Mutations in a minibinder against a Lactobacillus DUF2479 protein

The target was a DUF2479 domain-containing protein from Lactobacillus.

Target sequence, possibly a single domain of the protein: MADLILSTNKAYSNAELIRVRQDDYGQTITALITDKTNSPIDLSKAEVSFNVKDWSGDVISDKATGDVSGNATYAINKSVALATGSAWFEIKNNDQKVATQSFWIQVMEAAEKVVQMADPFGGVSTN

Starting sequence of the 63-residue minibinder: SLRRRAIAAVKRVEPNIEVLRVFIDDDAADPKIVFIAMYVKSTDTGEPYYIIFNHVRKPGEDN

In silico complex, binder last:
């Protein structure tokens, strides 16, 4: 099963969170990639990459895989040091390159608590 | 700035924190959506933790 669902179009949703450990062998991150109609996108002929922007603004990128059912999979490996930050997949076909929604990736050193909050800029006031 | 406004907004919801770091990044698929994370400390307990949320920019809203 996919760890999360990511759209290549627009989506307003609560922040998604994936926690990883730096040195776990065989750990993967799998996302179901959908279009604007929530239909899975066939990724079997696409070049798929996994990307993270860390707190300093640097982007780390690495190769991922995609299947006919719309699953993008990134295998965590020691060659690329992941950082805590915002992550997304990119899908490249012949004529286009598209990015997915971003999610939060936390590289765990300690079991720090994460609170997911509704947008505190908030709802519309009738005043 | 969005950074300053985000801190104020979060403190309205959770006033008993000290904000230590702020991370702001546009959503990769839709730049009207901003991913915001804060590393905070509870002023009551001293416990450090993260607060994360998405924000949809209003028309004309800048960084």
């Amino acid at each position: 099963m996919a760890d999360l669902i990511l759209s290549t179009n627009k989506a307003y949703s609560n922040a998604e969170l994936i926690r990883v450990r730096q040195d776990d062998y065989g750990q993967t991150i799998t996302a179901l990639i959908t279009d604007k109609t929530n239909s899975p996108i066939d990724l079997s002929k696409a070049e798929v990459s996994f990307n993270v922007k860390d707190w300093s603004g640097d982007v780390i990128s690495d190769k991922a895989t995609g299947d006919v059912s719309g699953n993008a999979t990134y295998a965590i490996n020691k060659s690329v040091a992941l950082a805590t930050g915002s992550a997304w997949f990119e899908i490249k076909n012949n004529d286009q390159k598209v990015a997915t929604q971003s999610f939060w990736i936390q590289v765990m050193e300690a079991a720090e608590k994460v609170v997911q909050m509704a947008d505190p800029f908030g709802g519309v006031s009738t005043n | 700035s969005l950074r300053r406004r985000a801190i104020a907004a979060v403190k309205r919801v959770e006033p008993n924190i000290e904000v230590l770091r702020v991370f702001i990044d546009d959503d990769a698929a839709d730049p009207k959506i901003v991913f915001i994370a804060m590393y905070v400390k509870s002023t009551d307990t001293g416990e450090p933790y993260y607060i994360i949320f998405n924000h949809v920019r209003k028309p004309g809203e800048d960084n």

Every verdict on binding, like every structure, came from a computed prediction of the interface and not from measurement.

The first variant carried E47Q, in the binder's third strand, where the glutamate had formed a salt bridge with target K113. The mutation was predicted to be harmless but no help, and the starting design remained the baseline, the best design so far. Q47 made no lasting contact with the target, which suggested that the salt bridge had contributed little.

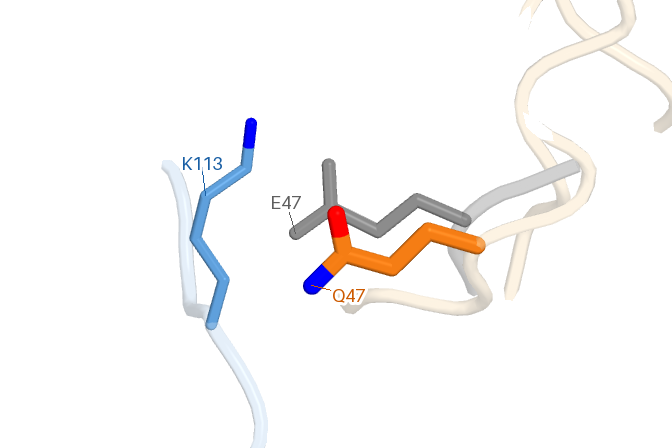
E47Q beside target K113, with the old side chain in gray, the new one in orange and the target in blue. Throughout, dashed lines are the polar contacts of just the one model drawn; the discussion ignores those that don't recur across predictions.

F35Y/F53Y added a hydroxyl to two binder rings. F35, in the second strand, had rested against target A15, F103 and W104, and F53, in the third, against target M117 and P120. The calculation disfavored the pair, and it was dropped. Y35 hydrogen-bonded to the backbone of target S102 but left A15 and W104, while Y53 kept its partners and added F121. Burying polar groups among nonpolar residues may have been costly, though neither mutation could be blamed alone.

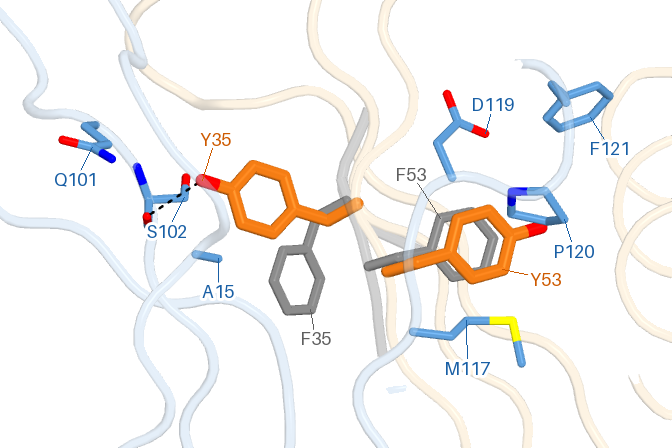
F35Y/F53Y with target A15, S102, M117, P120 and F121.

A28P altered a binder loop residue that had touched target W88 and made a backbone hydrogen bond to target S102. By the model, this variant was far less likely to bind, and the baseline stood. No reliable bound arrangement emerged, so new contacts could not be read. Proline lacks an amide hydrogen and restricts the backbone, and either property could have upset the bond to S102.

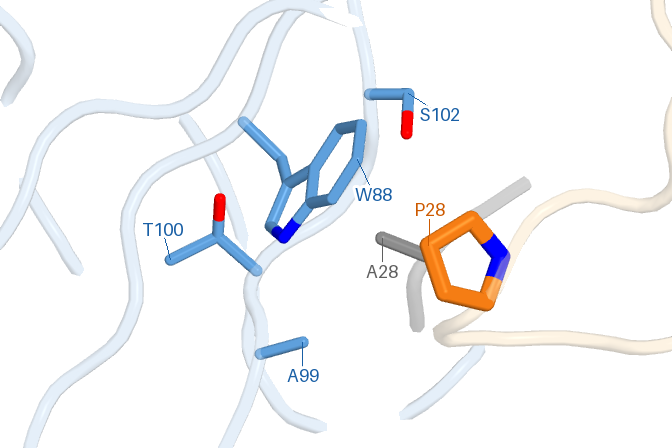
A28P with target W88, A99, T100 and S102.

In the same loop, D30N removed the charge from an aspartate that had lain against target K10. The modelled interaction stayed about the same, and the mutation was not kept. N30 only grazed target K10 and A11. A negative charge here seemed dispensable despite the nearby lysine.

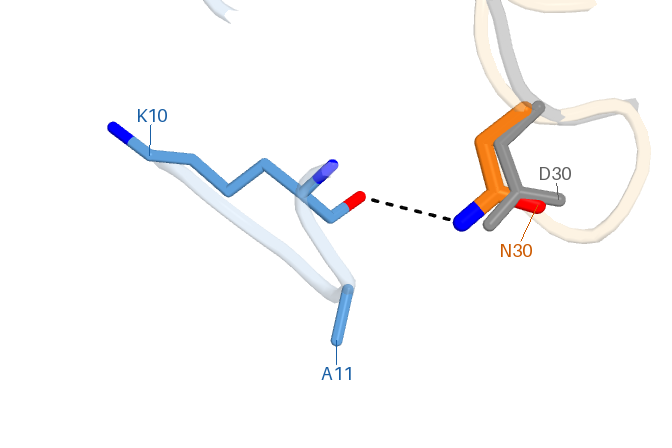
D30N next to target K10 and A11.

A28K/D44L changed two loop residues of the binder: A28, with its contacts to target W88 and S102, and D44, which had no consistent partner on the target. The calculation favored this variant, and it became the baseline. K28 preserved both the W88 contact and the backbone hydrogen bond, while L44 stayed clear of the interface. A long lysine side chain can lie favorably along a tryptophan ring, but the unchanged contacts did not explain the gain or show which mutation supplied it.

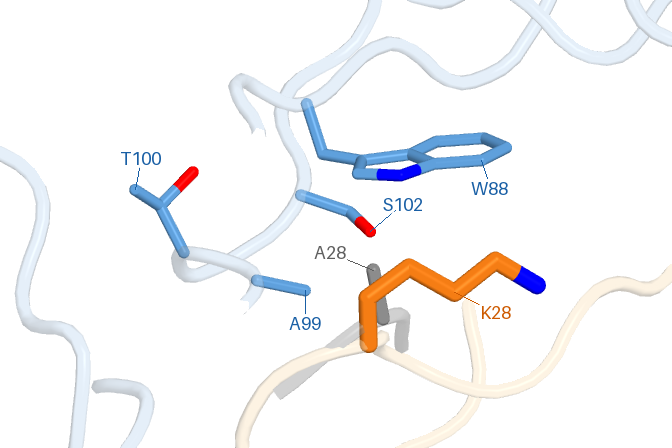
A28K with target W88, A99, T100 and S102.

D27L replaced an aspartate at the end of the binder's first strand that had touched target Q101 and hydrogen-bonded to the backbone of target S102. The modelled interaction became much weaker, and D27 was retained. Leucine lay against S102 but had no side-chain oxygen to accept a hydrogen bond. Binder K28 also lost its backbone bond to S102, and binder D25 its packing against target K53. The aspartate therefore appeared to position its neighbors as well as itself.

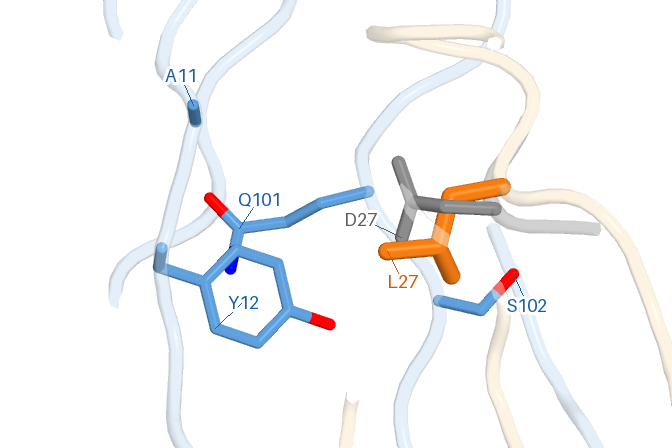
D27L with target A11, Y12, Q101 and S102.

F53H put a smaller, more polar ring where the binder's phenylalanine had met target M117 and P120. It was predicted to be very harmful and was discarded. H53 hydrogen-bonded to the backbone of M117 and touched P120 and F121, but no longer packed against the methionine. Elsewhere, binder R5 lost target F121, and binder K28 came close to the like charge of target K53. The new hydrogen bond was probably a poor exchange for nonpolar burial.

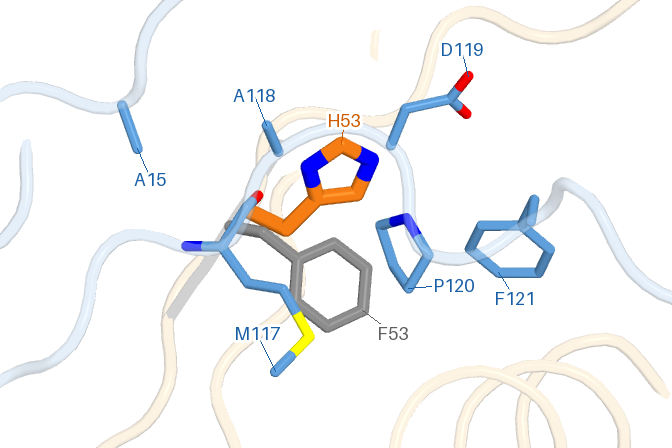
F53H with target M117, A118, D119, P120 and F121.

D30S shortened a loop residue that, in this baseline, only brushed target K10 and A11. The calculation was indifferent, and the baseline did not change. S30 kept a glancing contact with K10, amid small shifts elsewhere. Together with D30N, this implied that the target asked little of this side chain.

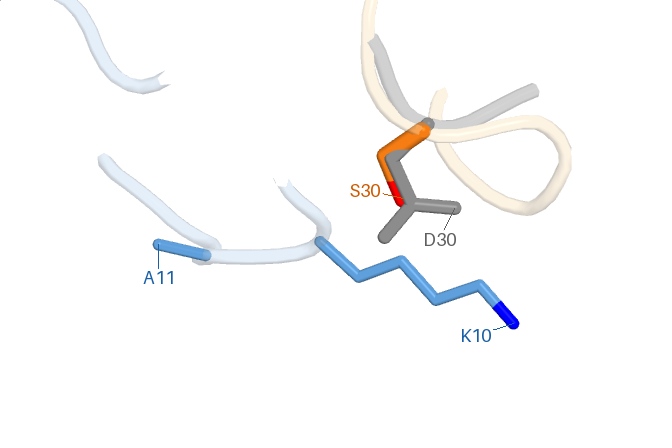
D30S next to target K10 and A11.

K28P exchanged the binder lysine that had leaned on target W88 and bonded through its backbone to target S102. The variant was less likely to bind, by the model, and was set aside. P28 touched both residues, but the backbone hydrogen bond was gone. Binder D27 gained a hydrogen bond to S102, while binder D25 lost one to target S86. Both proline variants were consistent with a need for a free backbone amide at position 28.

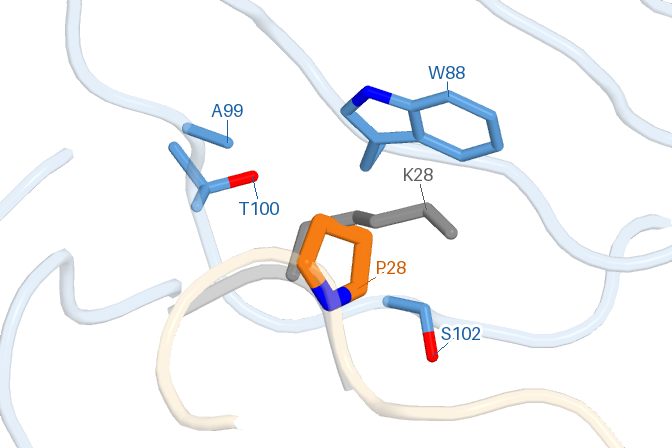
K28P with target W88, A99, T100 and S102.

In the binder's second strand, A37Y enlarged an alanine that had sat against target W55 and W104. The mutation was predicted to be harmful and was not carried forward. Y37 reached the same tryptophans, but binder F23 lost its contacts with target D54, G85 and S86. The larger ring apparently crowded a neighbor without finding new partners of its own.

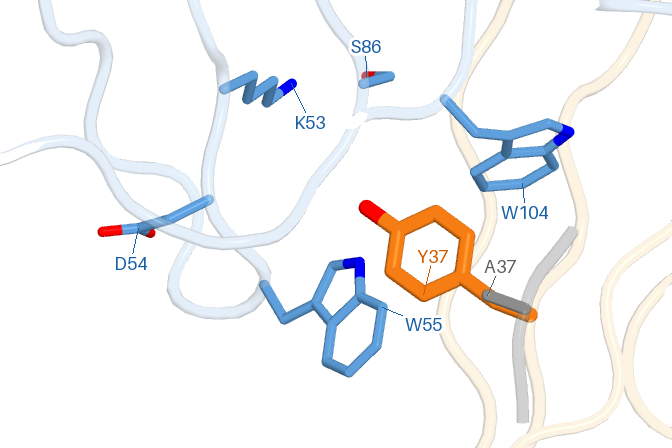
A37Y with target K53, D54, W55, S86 and W104.

A9W/A29F introduced two aromatic side chains. A9, in the binder's helix, had contacted target P120 and F121, and loop residue A29 had contacted target T100 and Q101. The modelled interaction weakened, so both alanines stayed. W9 kept the same partners, whereas F29 traded T100 for target T8 and N9, and binder F23 lost target K53 and G85. Added bulk may have shifted the loop and first strand, but the two effects were not separated.

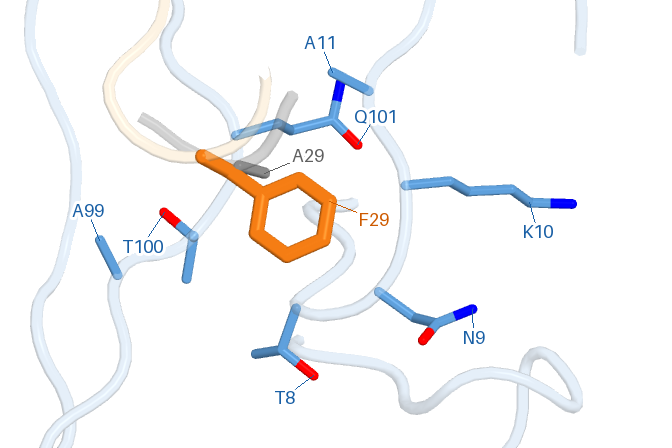
A29F with target T8, N9, T100 and Q101.

K28E/Y50W reversed the charge of the binder residue beside target W88 and S102, and enlarged a third-strand tyrosine that had touched target W55, E112 and V114. The calculation strongly disfavored the combination, and it was dropped. E28 stayed on W88 but lost the backbone bond to S102. W50 kept the tyrosine's backbone pairing with target K113 and V115 but lost E112, and binder R21 came away from W55. The broken S102 bond echoed earlier setbacks, although either mutation could have been responsible.

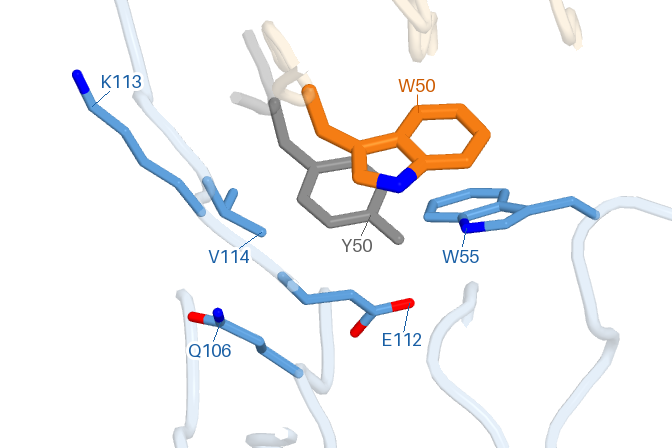
Y50W with target W55, E112, K113 and V114.

A9R placed a long, charged side chain on the helix where alanine had met target P120 and F121. It was predicted to be neutral and was not adopted. R9 touched the same two residues, so the position seemed to have room for a flexible side chain without rewarding it.

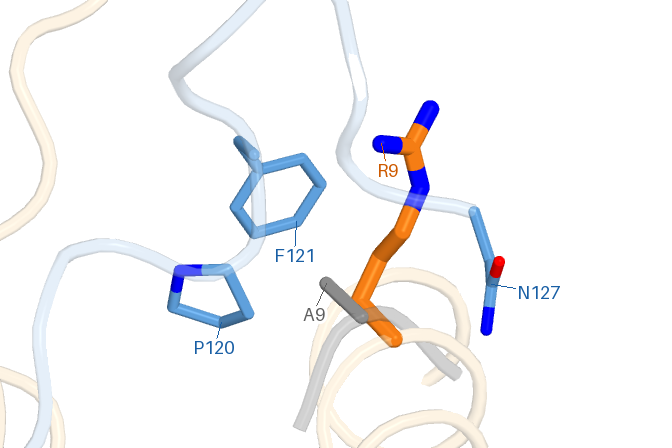
A9R with target P120, F121 and N127.

One residue along the helix, V10R replaced a valine in contact with target M117. By the model, binding became less likely, and the valine was kept. R10 still reached M117, while farther away binder D25 lost its hydrogen bond to target S86. The local contacts did not explain the decline, though a charge may have been harder to accommodate against the methionine than at position 9.

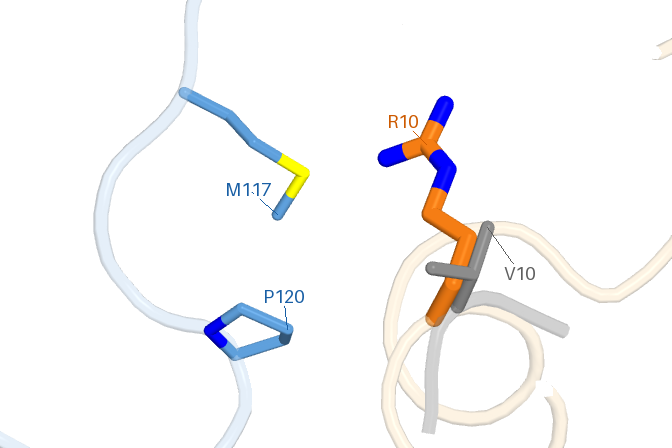
V10R beside target M117 and P120.

F23M changed a first-strand ring that had spread across target K53, D54, W55, G85, S86 and W104. The modelled interaction grew stronger, and F23M joined A28K/D44L in the baseline. M23 touched only W55, and binder R21 and D25 also lost contacts. However, binder I52 now reached W55, and binder N54 hydrogen-bonded to W104. The flexible methionine may have let the third strand settle against the two tryptophans, a reminder that a residue with many neighbors need not be the best fit.

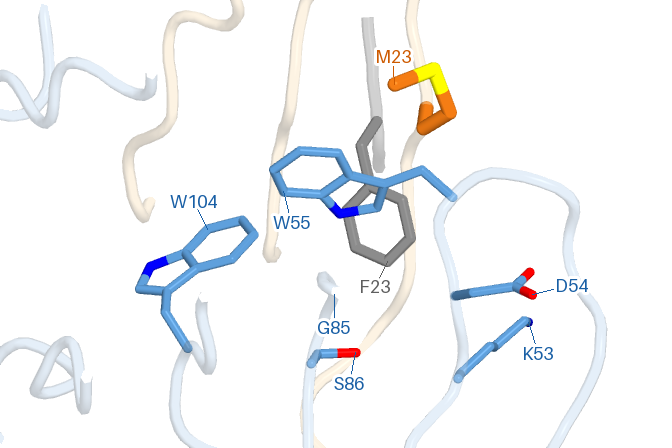
F23M with target K53, D54, W55, G85, S86 and W104.

D27L was then made on this baseline, where the aspartate still touched target Q101 and bonded to the backbone of target S102. It was predicted to be very harmful and was rejected. L27 lay against both residues, but its own hydrogen bond and that of binder K28 to S102 were missing. The same loss in two backgrounds strengthened the case for D27 as a polar anchor.

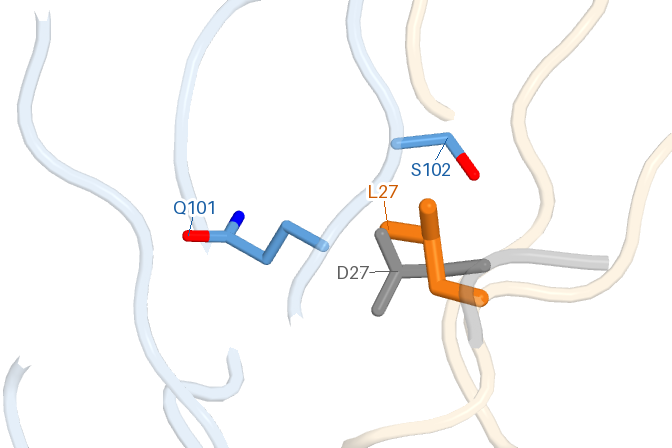
D27L beside target Q101 and S102.

D62H altered a loop residue near the binder's C-terminus that had made no persistent contact with the target. The mutation was predicted to be helpful and entered the baseline. H62 made no such contact either, so the contacts offered no explanation. An indirect effect of removing a negative charge was possible.

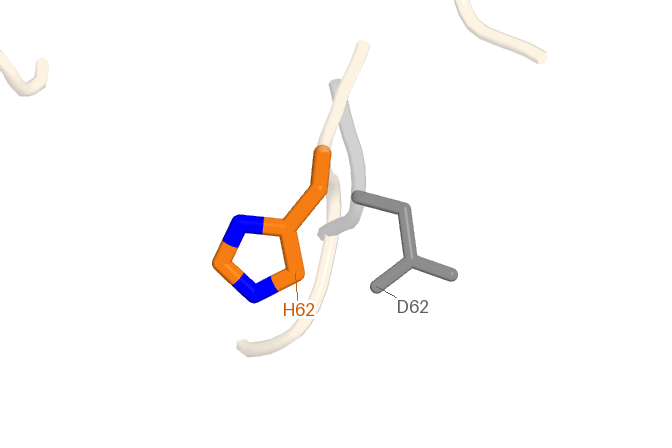
D62H, with no target residue near enough to be drawn.

The best design overall was F23M/A28K/D44L/D62H, which the model judged far more likely to bind than the starting design, with a confidently predicted interface.

Final sequence: SLRRRAIAAVKRVEPNIEVLRVMIDDDKADPKIVFIAMYVKSTLTGEPYYIIFNHVRKPGEHN

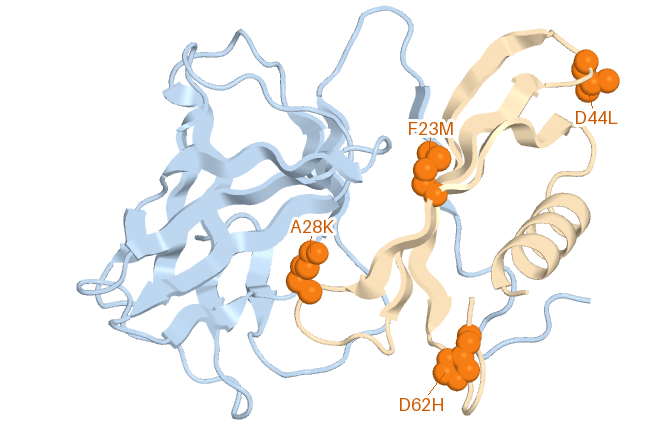
The final complex, with the target in pale blue, the binder in pale orange and the side chains of F23M/A28K/D44L/D62H as orange spheres.

The predictions favored a binder whose third strand paired, through the backbones of Y50 and I52, with target K113, V115 and M117. Beside this pairing, target M117, P120 and F121 were best met by nonpolar side chains, with phenylalanine preferred to histidine at binder position 53 and valine to arginine at 10. Around target W55 and W104, the favored binder had a flexible methionine at 23 and a small alanine at 37. It also retained F35 and Y50, whose replacements were disfavored but tested only in pairs. At target S102, the predictions called for hydrogen bonds from the side chain of binder D27 and the backbone of residue 28, where lysine was favored in company with L44.

The changes to avoid, by the model, were leucine at binder position 27, proline at 28, a large ring at 37, and polar or charged replacements against target M117. Binder positions 9, 30 and 47 tolerated the single mutations tried, and histidine at 62 was favored without any steady contact with the target.